Mutations in a minibinder against a fungal oxidoreductase domain

The target was an NADP-dependent oxidoreductase domain-containing protein from leotiomyceta, and the sequence used may be only one domain of it. Its site comprised a helical face, the edge of a β-strand and the adjoining loops.

Target sequence: MAPQPKSAVNVVFGAMTIGNGAEQSRVSDLGEAKQILDIFQSYGHNEVDTSRYYGSGSSEEYLGKLNWQERGIVMDTKFYPTVGRGMDKEQWTHRPEHLRENLQRSLKALNAKKVDMWYLHGPDRTTPLHRHPARSQ

Starting binder, 64 residues: SRDRVRLREFDGEDRPLIEAVLEVVEEEFGDIERIEAEADEEEGRVTLFVEFDDGRVTIVVIDF

Folding the sequences together gives this model.
């Protein structure tokens, strides 16, 4: 008998603290990470949010080791272009080769062929949106 | 208010990025059967609902 949800609201677990590669990686024991997912799912929740950048990539690696697909987890991950943002020395852009490389890195770390949601997060939001004259509203 | 459109109706300066993203997604996840897009101009966000020929759906979100 499957557990029933405790809430009608979809709750997403943020995996920034899962891993061993950053100061924020407070859950670095794989067994503890497993227990956290067990508890999260016992309340009927199944969506997890991670990123190339969480734990310097180790968040995705931990989730891969925890067999998220067999758990029925809905997996969200992210890629941030780094050019012009000063985030690290790798100069990632939105060029197709950079998109491909980072998606491949996520899939390898997650030990998966696909994810359920992919965010391209962090473009320059200070630039105003433009209306072309031919598309007046 | 958000609008859902077919991808070919999406028109803007961001189209080359959307096309590059979809090219990569198709290369990595498989043949795309259908794409629906939502644009949220207030948030600067495009959400792509990508259905593959095996029926699976991946959601791709681009924050501009």
């Amino acid at each position: 008998m499957a557990p029933q949800p405790k809430s009608a609201v979809n709750v997403v677990f943020g995996a920034m603290t899962i891993g061993n590669g950053a100061e924020q990686s407070r859950v670095s024991d794989l067994g503890e990470a497993k227990q956290i997912l067990d508890i999260f799912q016992s309340y009927g929740h199944n969506e997890v949010d991670t990123s190339r950048y969480y734990g310097s990539g180790s968040s995705e690696e931990y989730l891969g080791k925890l067999n998220w697909q067999e758990r029925g987890i809905v997996m969200d991950t992210k890629f941030y272009p780094t050019v012009g943002r000063g985030m690290d020395k790798e100069q990632w852009t939105h060029r197709p080769e950079h998109l491909r490389e980072n998606l491949q890195r996520s899939l390898k770390a997650l030990n998966a062929k696909k994810v359920d949601m992919w965010y391209l997060h962090g473009p320059d939001r200070t630039t105003p949106l433009h209306r072309h004259p031919a598309r007046s509203q | 208010s958000r609008d859902r459109v077919r991808l070919r109706e999406f028109d803007g300066e961001d189209r080359p990025l959307i096309e590059a993203v979809l090219e990569v997604v198709e290369e990595e996840f498989g043949d795309i059967e259908r794409i629906e897009a939502e644009a949220d101009e207030e948030e600067g966000r495009v959400t792509l609902f990508v259905e593959f020929d095996d029926g699976r759906v991946t959601i791709v979100v681009i924050d501009f």

The structures were all models, and the effects on binding were predicted by scoring their interfaces, not measured.

At the start, the binder's helix 1 lay against the target's helical face, including P96, L99, R100, L103 and Q104, and reached W118 and L120 on the strand. The binder's strand 3 paired with that strand through backbone hydrogen bonds, from I59, V61 and D63 to target D116, W118 and L120. Each variant was compared with the baseline, the best design up to that point. All mutations refer to the binder.

1. D3H with F29M increased predicted affinity. In helix 1, F29 had packed against target L103, L107, K113, K114 and V115. Methionine kept L103, K114 and V115 and gained a backbone hydrogen bond to K114, while binder E28 began to pack on target R100. A flexible hydrophobic chain may have settled here more easily than a rigid ring. Loop position 3 had no steady target contact in either form, though its contribution was not tested separately. Both mutations entered the baseline.

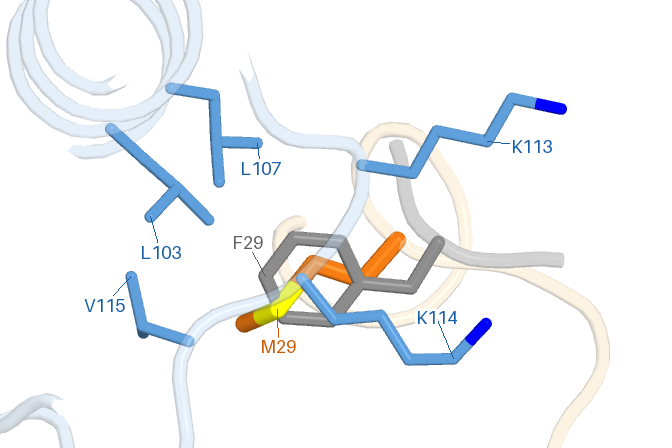
F29M beside target L103, L107, K113, K114 and V115, with the old side chain gray, the new one orange and target residues blue. Throughout, dashed lines are the polar contacts of just the one model drawn; the text goes by what most predictions agree on, which may be fewer bonds.

2. The combination of E27K and E41L was inferior by the score. E27, in helix 1, had formed a salt bridge with target R100, and lysine put a like charge there instead. Loop residue E41 had packed on target R131, a contact that leucine lost. The pose shifted, with binder E28 taking up a salt bridge to R100 and D63 a hydrogen bond to target H121, but these evidently did not compensate. Either mutation could have been costly, and neither was kept.

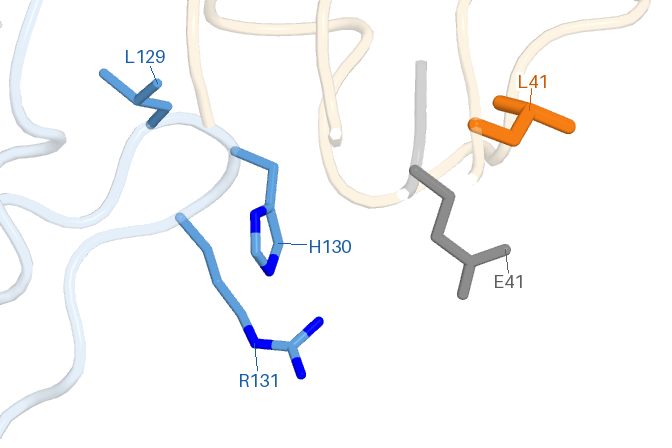
E41L with target L129, H130 and R131.

3. D11N and E36D together left predicted affinity about level. Loop residue D11 had only grazed target H130, and asparagine made no steady contact. Position 36, in strand 1, engaged the target with neither acid. The pose moved and binder D63 lost a backbone hydrogen bond to target G122, apparently at little net cost. The baseline stood.

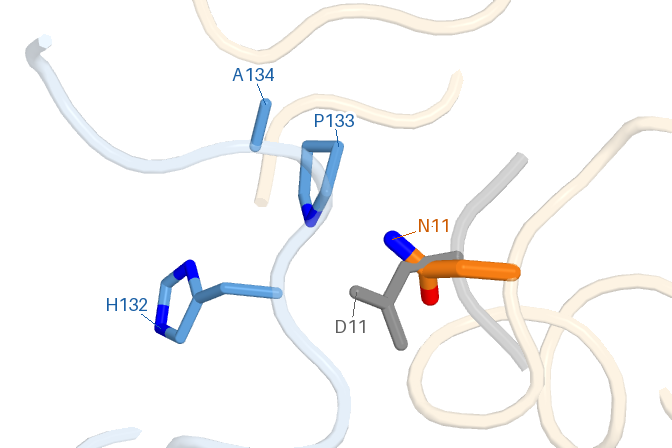
D11N near target H132, P133 and A134, with the old binder laid onto the new pose.

4. A37G was predicted to be tolerated. Neither alanine nor glycine at this strand 1 position held a target contact, so the missing methyl group probably mattered little to the interface. Binder M29 picked up packing on target L107 without an evident benefit, and the mutation was not retained.

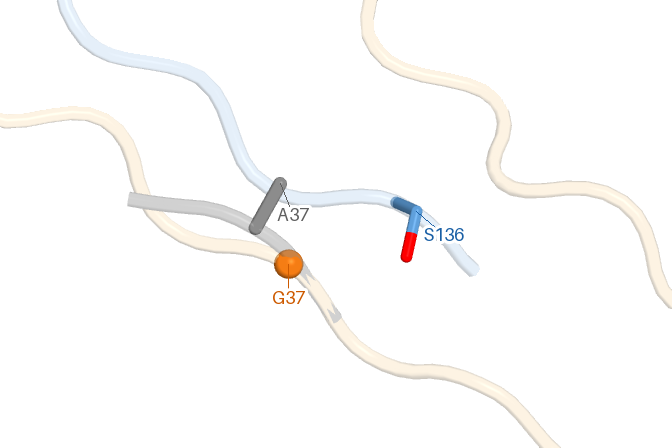
A37G with target S136.

5. The variant carrying E13W and E41W was comparable to the baseline by the score. In helix 1, E13 had brushed target T127, whereas tryptophan found no steady partner. In a shifted pose, W41 gave up the glutamate's contact with target R131 but packed on P133 and R135 and made a backbone hydrogen bond to H130. The large ring may have replaced what was lost, which leucine had not done. Neither tryptophan was carried forward.

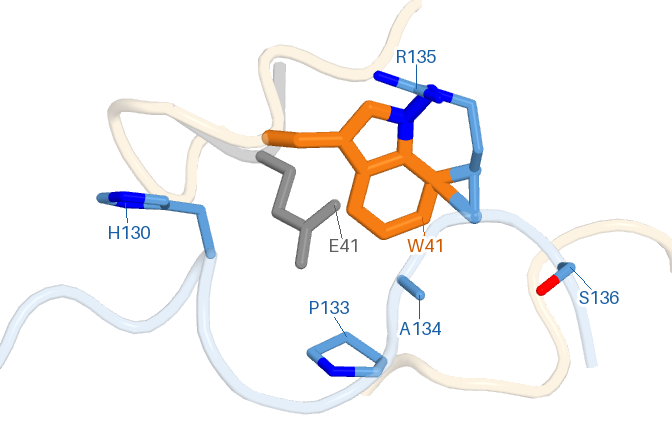
E41W among target H130, P133, A134, R135 and S136, with the old binder laid onto the new pose.

6. E43M made no appreciable difference to predicted affinity. The pose shifted, but this loop position had no lasting target contact before or after. Methionine seemingly had no surface to bury itself against, and the baseline kept its glutamate.

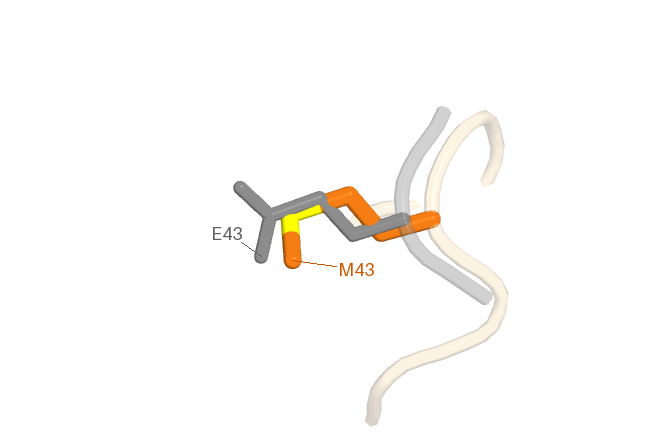
E43M, with the old binder laid onto the new pose and no target residue close enough to draw.

7. A39Y was neutral by the score. Alanine in strand 1 had not engaged the target, while the longer tyrosine packed on target P133, and binder D14 gained a contact with target H130. Aromatic rings often pack well on proline, but these contacts near the end of the target chain brought no predicted gain. The mutation was left out.

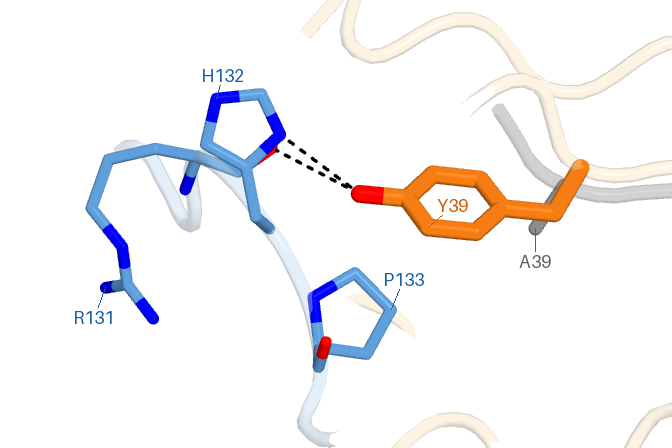
A39Y beside target R131, H132 and P133.

8. E43R with R45H was predicted to be tolerated. Reversing the charge at loop position 43 created no target contact. R45, in strand 2, had only lightly touched target Y119 and L129, and the shorter histidine held neither. Such marginal contacts were probably worth little, and the baseline was unchanged.

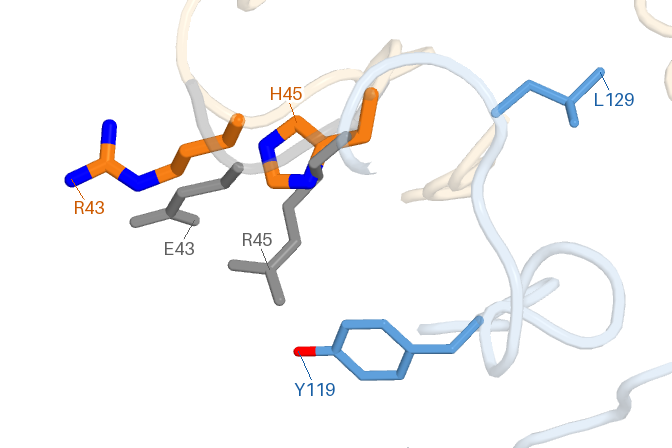
R45H and E43R, with target Y119 and L129.

9. Predicted affinity fell sharply with V25P and E36K. V25 had packed on target W118 from within helix 1, while E36 in strand 1 had no steady target contact. The variant could not be placed on the target with confidence, so its contacts could not be read. Proline lacks the amide hydrogen needed within a helix, which made V25P the likelier cause, although the charge reversal at 36 could not be excluded. Both were discarded.

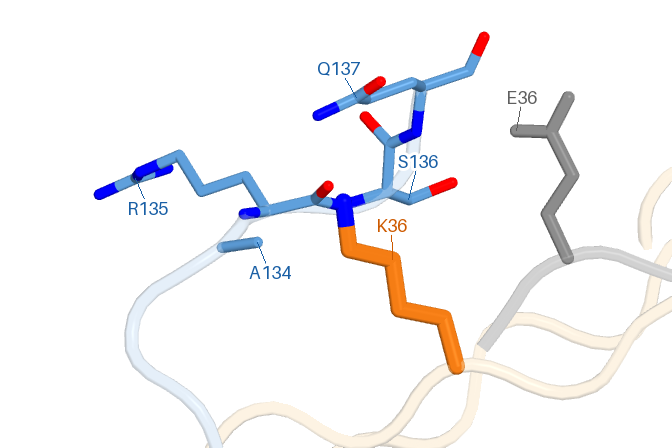
E36K near target A134, R135, S136 and Q137, with the variant laid onto the earlier design's pose.

10. R8Q and V24A gave a variant on a par with the baseline by the score. Loop position 8 had no steady target contact either way. In helix 1, V24 had packed on target L99, R100 and L103, and alanine kept the first two. Binder V21 gained packing on target L120, and E27 on R100, so the neighbors may have made up for the smaller side chain. Neither mutation was adopted.

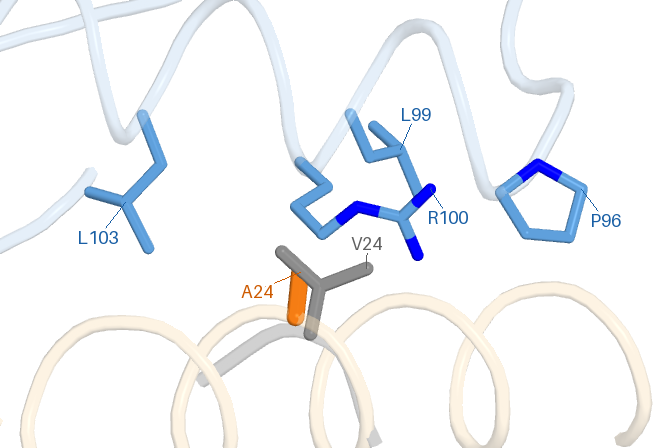
V24A against target P96, L99, R100 and L103.

11. R45A, on its own, left predicted affinity essentially unchanged. Truncating this strand 2 arginine removed its faint contacts with target Y119 and L129, and the pose shifted. The result supported the inference that the side chain contributed little in this baseline, which stayed as it was.

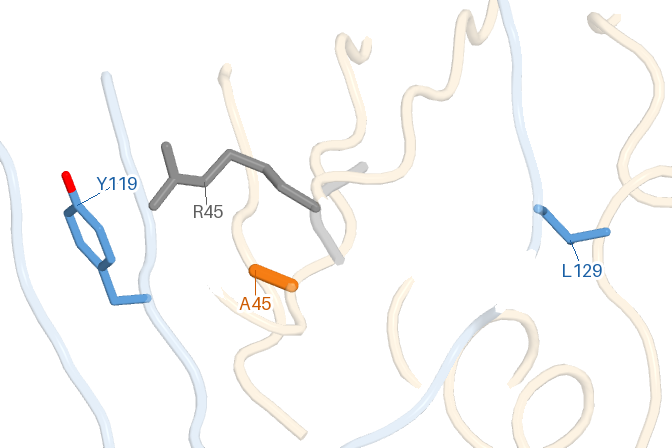
R45A with target Y119 and L129.

12. E41V was predicted to be damaging. Valine lost the loop's packing on target R131 and made no other steady contact, and binder E28 no longer packed on target R100. With no second mutation present, the cost could be assigned to position 41. Glutamate plausibly suited the nearby arginine in both length and charge. Valine and leucine had offered nothing in exchange, whereas tryptophan had found other partners. E41 was retained.

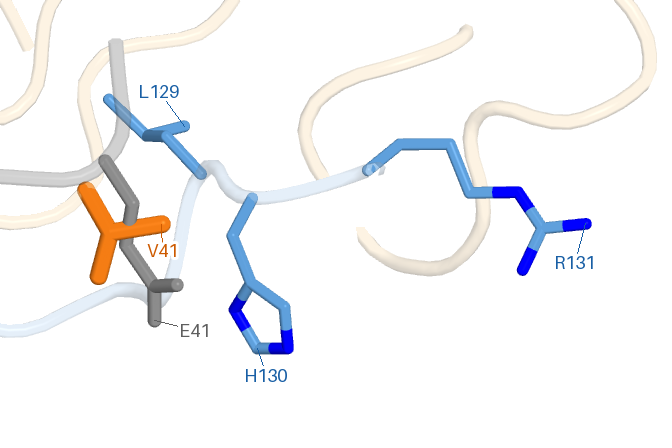
E41V beside target L129, H130 and R131.

13. V21K with D63N was far inferior by the score. V21, in helix 1, had made light contact with target L99, W118 and L120, a hydrophobic setting ill suited to a charge. D63, in strand 3, had packed on and hydrogen-bonded to target Y119, paired with the backbone of L120 and G122, and formed a salt bridge with R125. No reliable pose emerged for the variant. Burying a lysine, neutralizing the aspartate or both could have been responsible, and the pair was dropped.

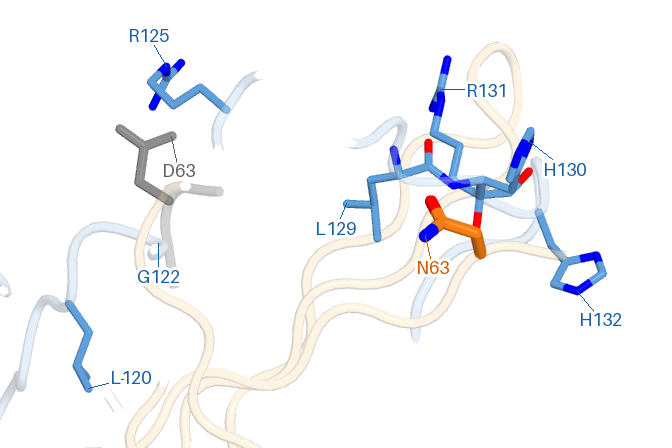
D63N near target L120, G122, R125 and L129, with the variant laid onto the earlier design's pose.

14. E38Q and A39D had little joint effect on predicted affinity. In strand 1, E38 had barely reached target R135, and glutamine made no steady contact. Aspartate at 39, like alanine, found no partner. Despite a shift in pose, this stretch again appeared peripheral, and the baseline remained.

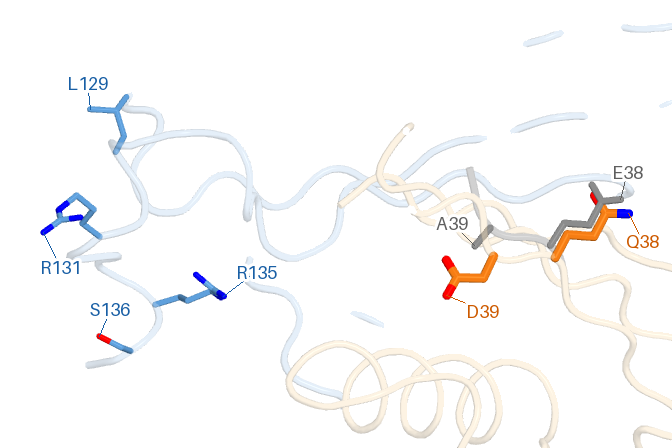
A39D and E38Q, with target L129, R131, R135 and S136.

15. Predicted affinity decreased with E9P and V46A. Neither loop position 9 nor strand 2 position 46 had a steady target contact before or after, so the contacts did not explain the loss. An effect on the binder's own shape was possible, since proline restricts the backbone and alanine favors strands less than valine does. The mutations were not kept.

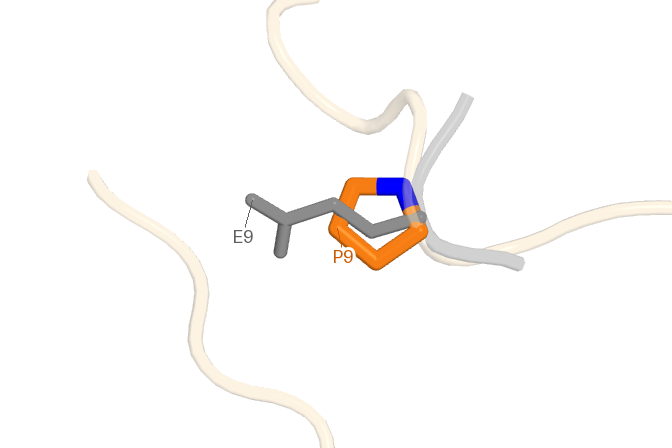
E9P, with the old binder laid onto the new pose and no target residue close enough to draw.

16. The strand 2 pair R45M and V46D was predicted to be tolerated. Methionine lost the arginine's slight contacts with target Y119 and L129, and aspartate at 46 made none. The pose shifted and binder V21 gained packing on target L120. Tolerance of so drastic a change at 46 pointed toward E9P as the problem in the previous variant, without proving it. The baseline was not replaced.

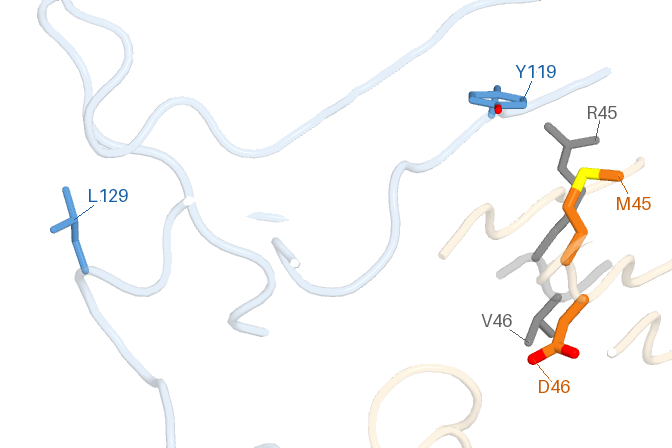
R45M and V46D, with target Y119 and L129.

17. P16R was predicted to be advantageous. Neither proline nor arginine at this helix 1 position made a steady target contact, but binder D14 gained a salt bridge with target R125. The benefit therefore seemed indirect: removing the proline may have let the early part of the helix adjust and present D14 more favorably. This variant became the baseline.

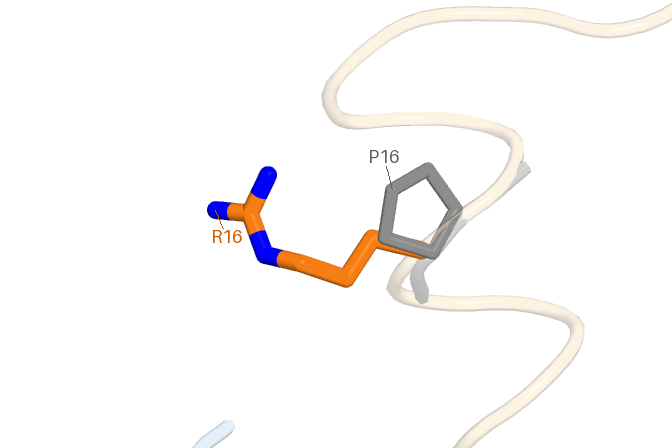
P16R, with no target residue close enough to draw.

18. E13R together with R56S was superior by the score. In helix 1, E13 had no steady target contact in this baseline, whereas arginine hydrogen-bonded to the backbone of target D124 and T127 and packed on R125 and L129. Its long chain and hydrogen-bond donors suited the loop in a way tryptophan apparently had not. In strand 3, R56 had packed on target K114 with like charges close together, and serine replaced that with a hydrogen bond. Binder R16 now packed on target L129 and bonded to its backbone, though it also approached the positive R131. The salt bridge from binder D14 to R125, the packing of E28 on R100 and the backbone bond from M29 to K114 were lost. Both mutations made chemical sense, but their shares could not be separated, and both joined the baseline.

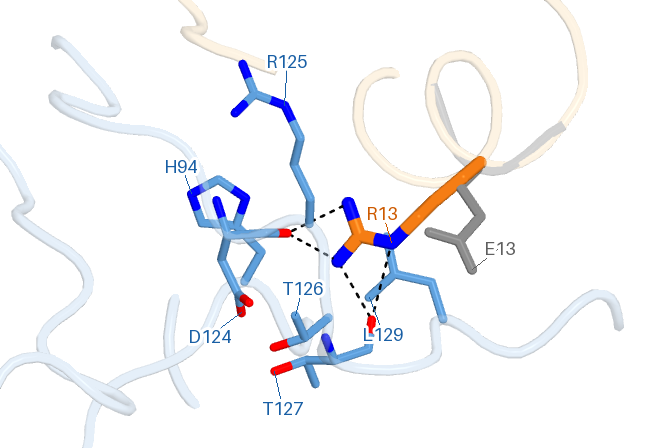
E13R with target H94, D124, R125, T126, T127 and L129, with the old binder laid onto the new pose.

19. F52L decreased predicted affinity. The phenylalanine in strand 2 had packed on target K114, which leucine scarcely touched. Binder R13 also lost its hydrogen bonds to the backbone of target D124 and T127, and R16 its bond to L129. A broad ring probably supported the lysine's aliphatic stem better, and may have helped seat the binder as a whole. F52 was kept.

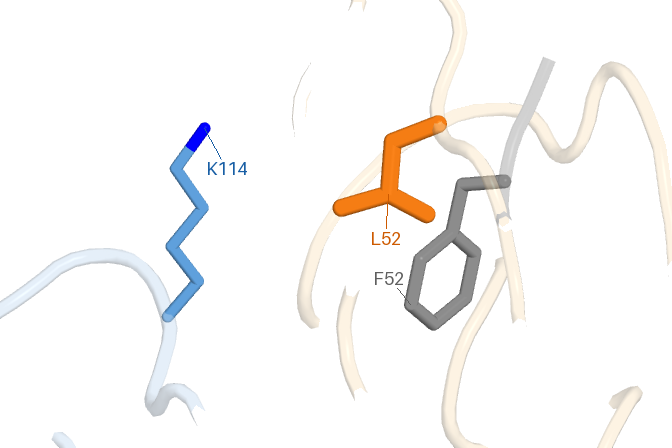
F52L beside target K114.

The best design overall was variant 18, carrying D3H, E13R, P16R, F29M and R56S. It was far superior to the starting binder by the score, and its interface was modelled with confidence.

Final sequence: SRHRVRLREFDGRDRRLIEAVLEVVEEEMGDIERIEAEADEEEGRVTLFVEFDDGSVTIVVIDF

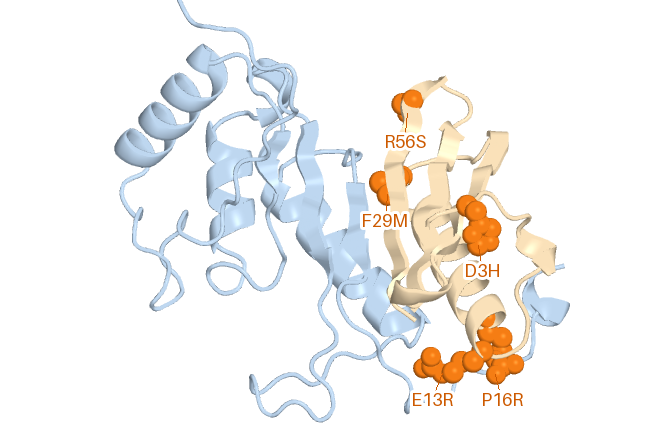
The whole final complex, with the target pale blue, the binder pale orange and the side chains that differ from the start as orange spheres.

For this target, the predictions favored a binder that paired a strand with the target's exposed strand edge and laid a helix over the neighboring hydrophobic surface. Binder I59, V61 and D63 supplied the backbone pairing, with I59, V61 and I62 packing on target M117, Y119 and L120, and the aspartate hydrogen-bonding to Y119. On the helix, the favored design had nonpolar side chains at 17, 20, 21, 24, 25 and 29, with room for alanine at 24, and a glutamate at 27 facing target R100.

Around target K114, the predictions favored an aromatic ring at binder 52 and, as parts of paired changes, methionine at 29 and a small polar residue at 56. The target loop from D124 to L129 was best served by arginines at binder 13 and 16, which bonded to its backbone. Mutations at 37, 39, 43 and 45 offered no predicted gain. The clearest things to avoid were leucine at 52 and a short aliphatic residue at 41. On the less certain evidence of double mutants, the predictions also disfavored proline at 9 or 25, lysine at 21 or 27, and loss of the charge at 63.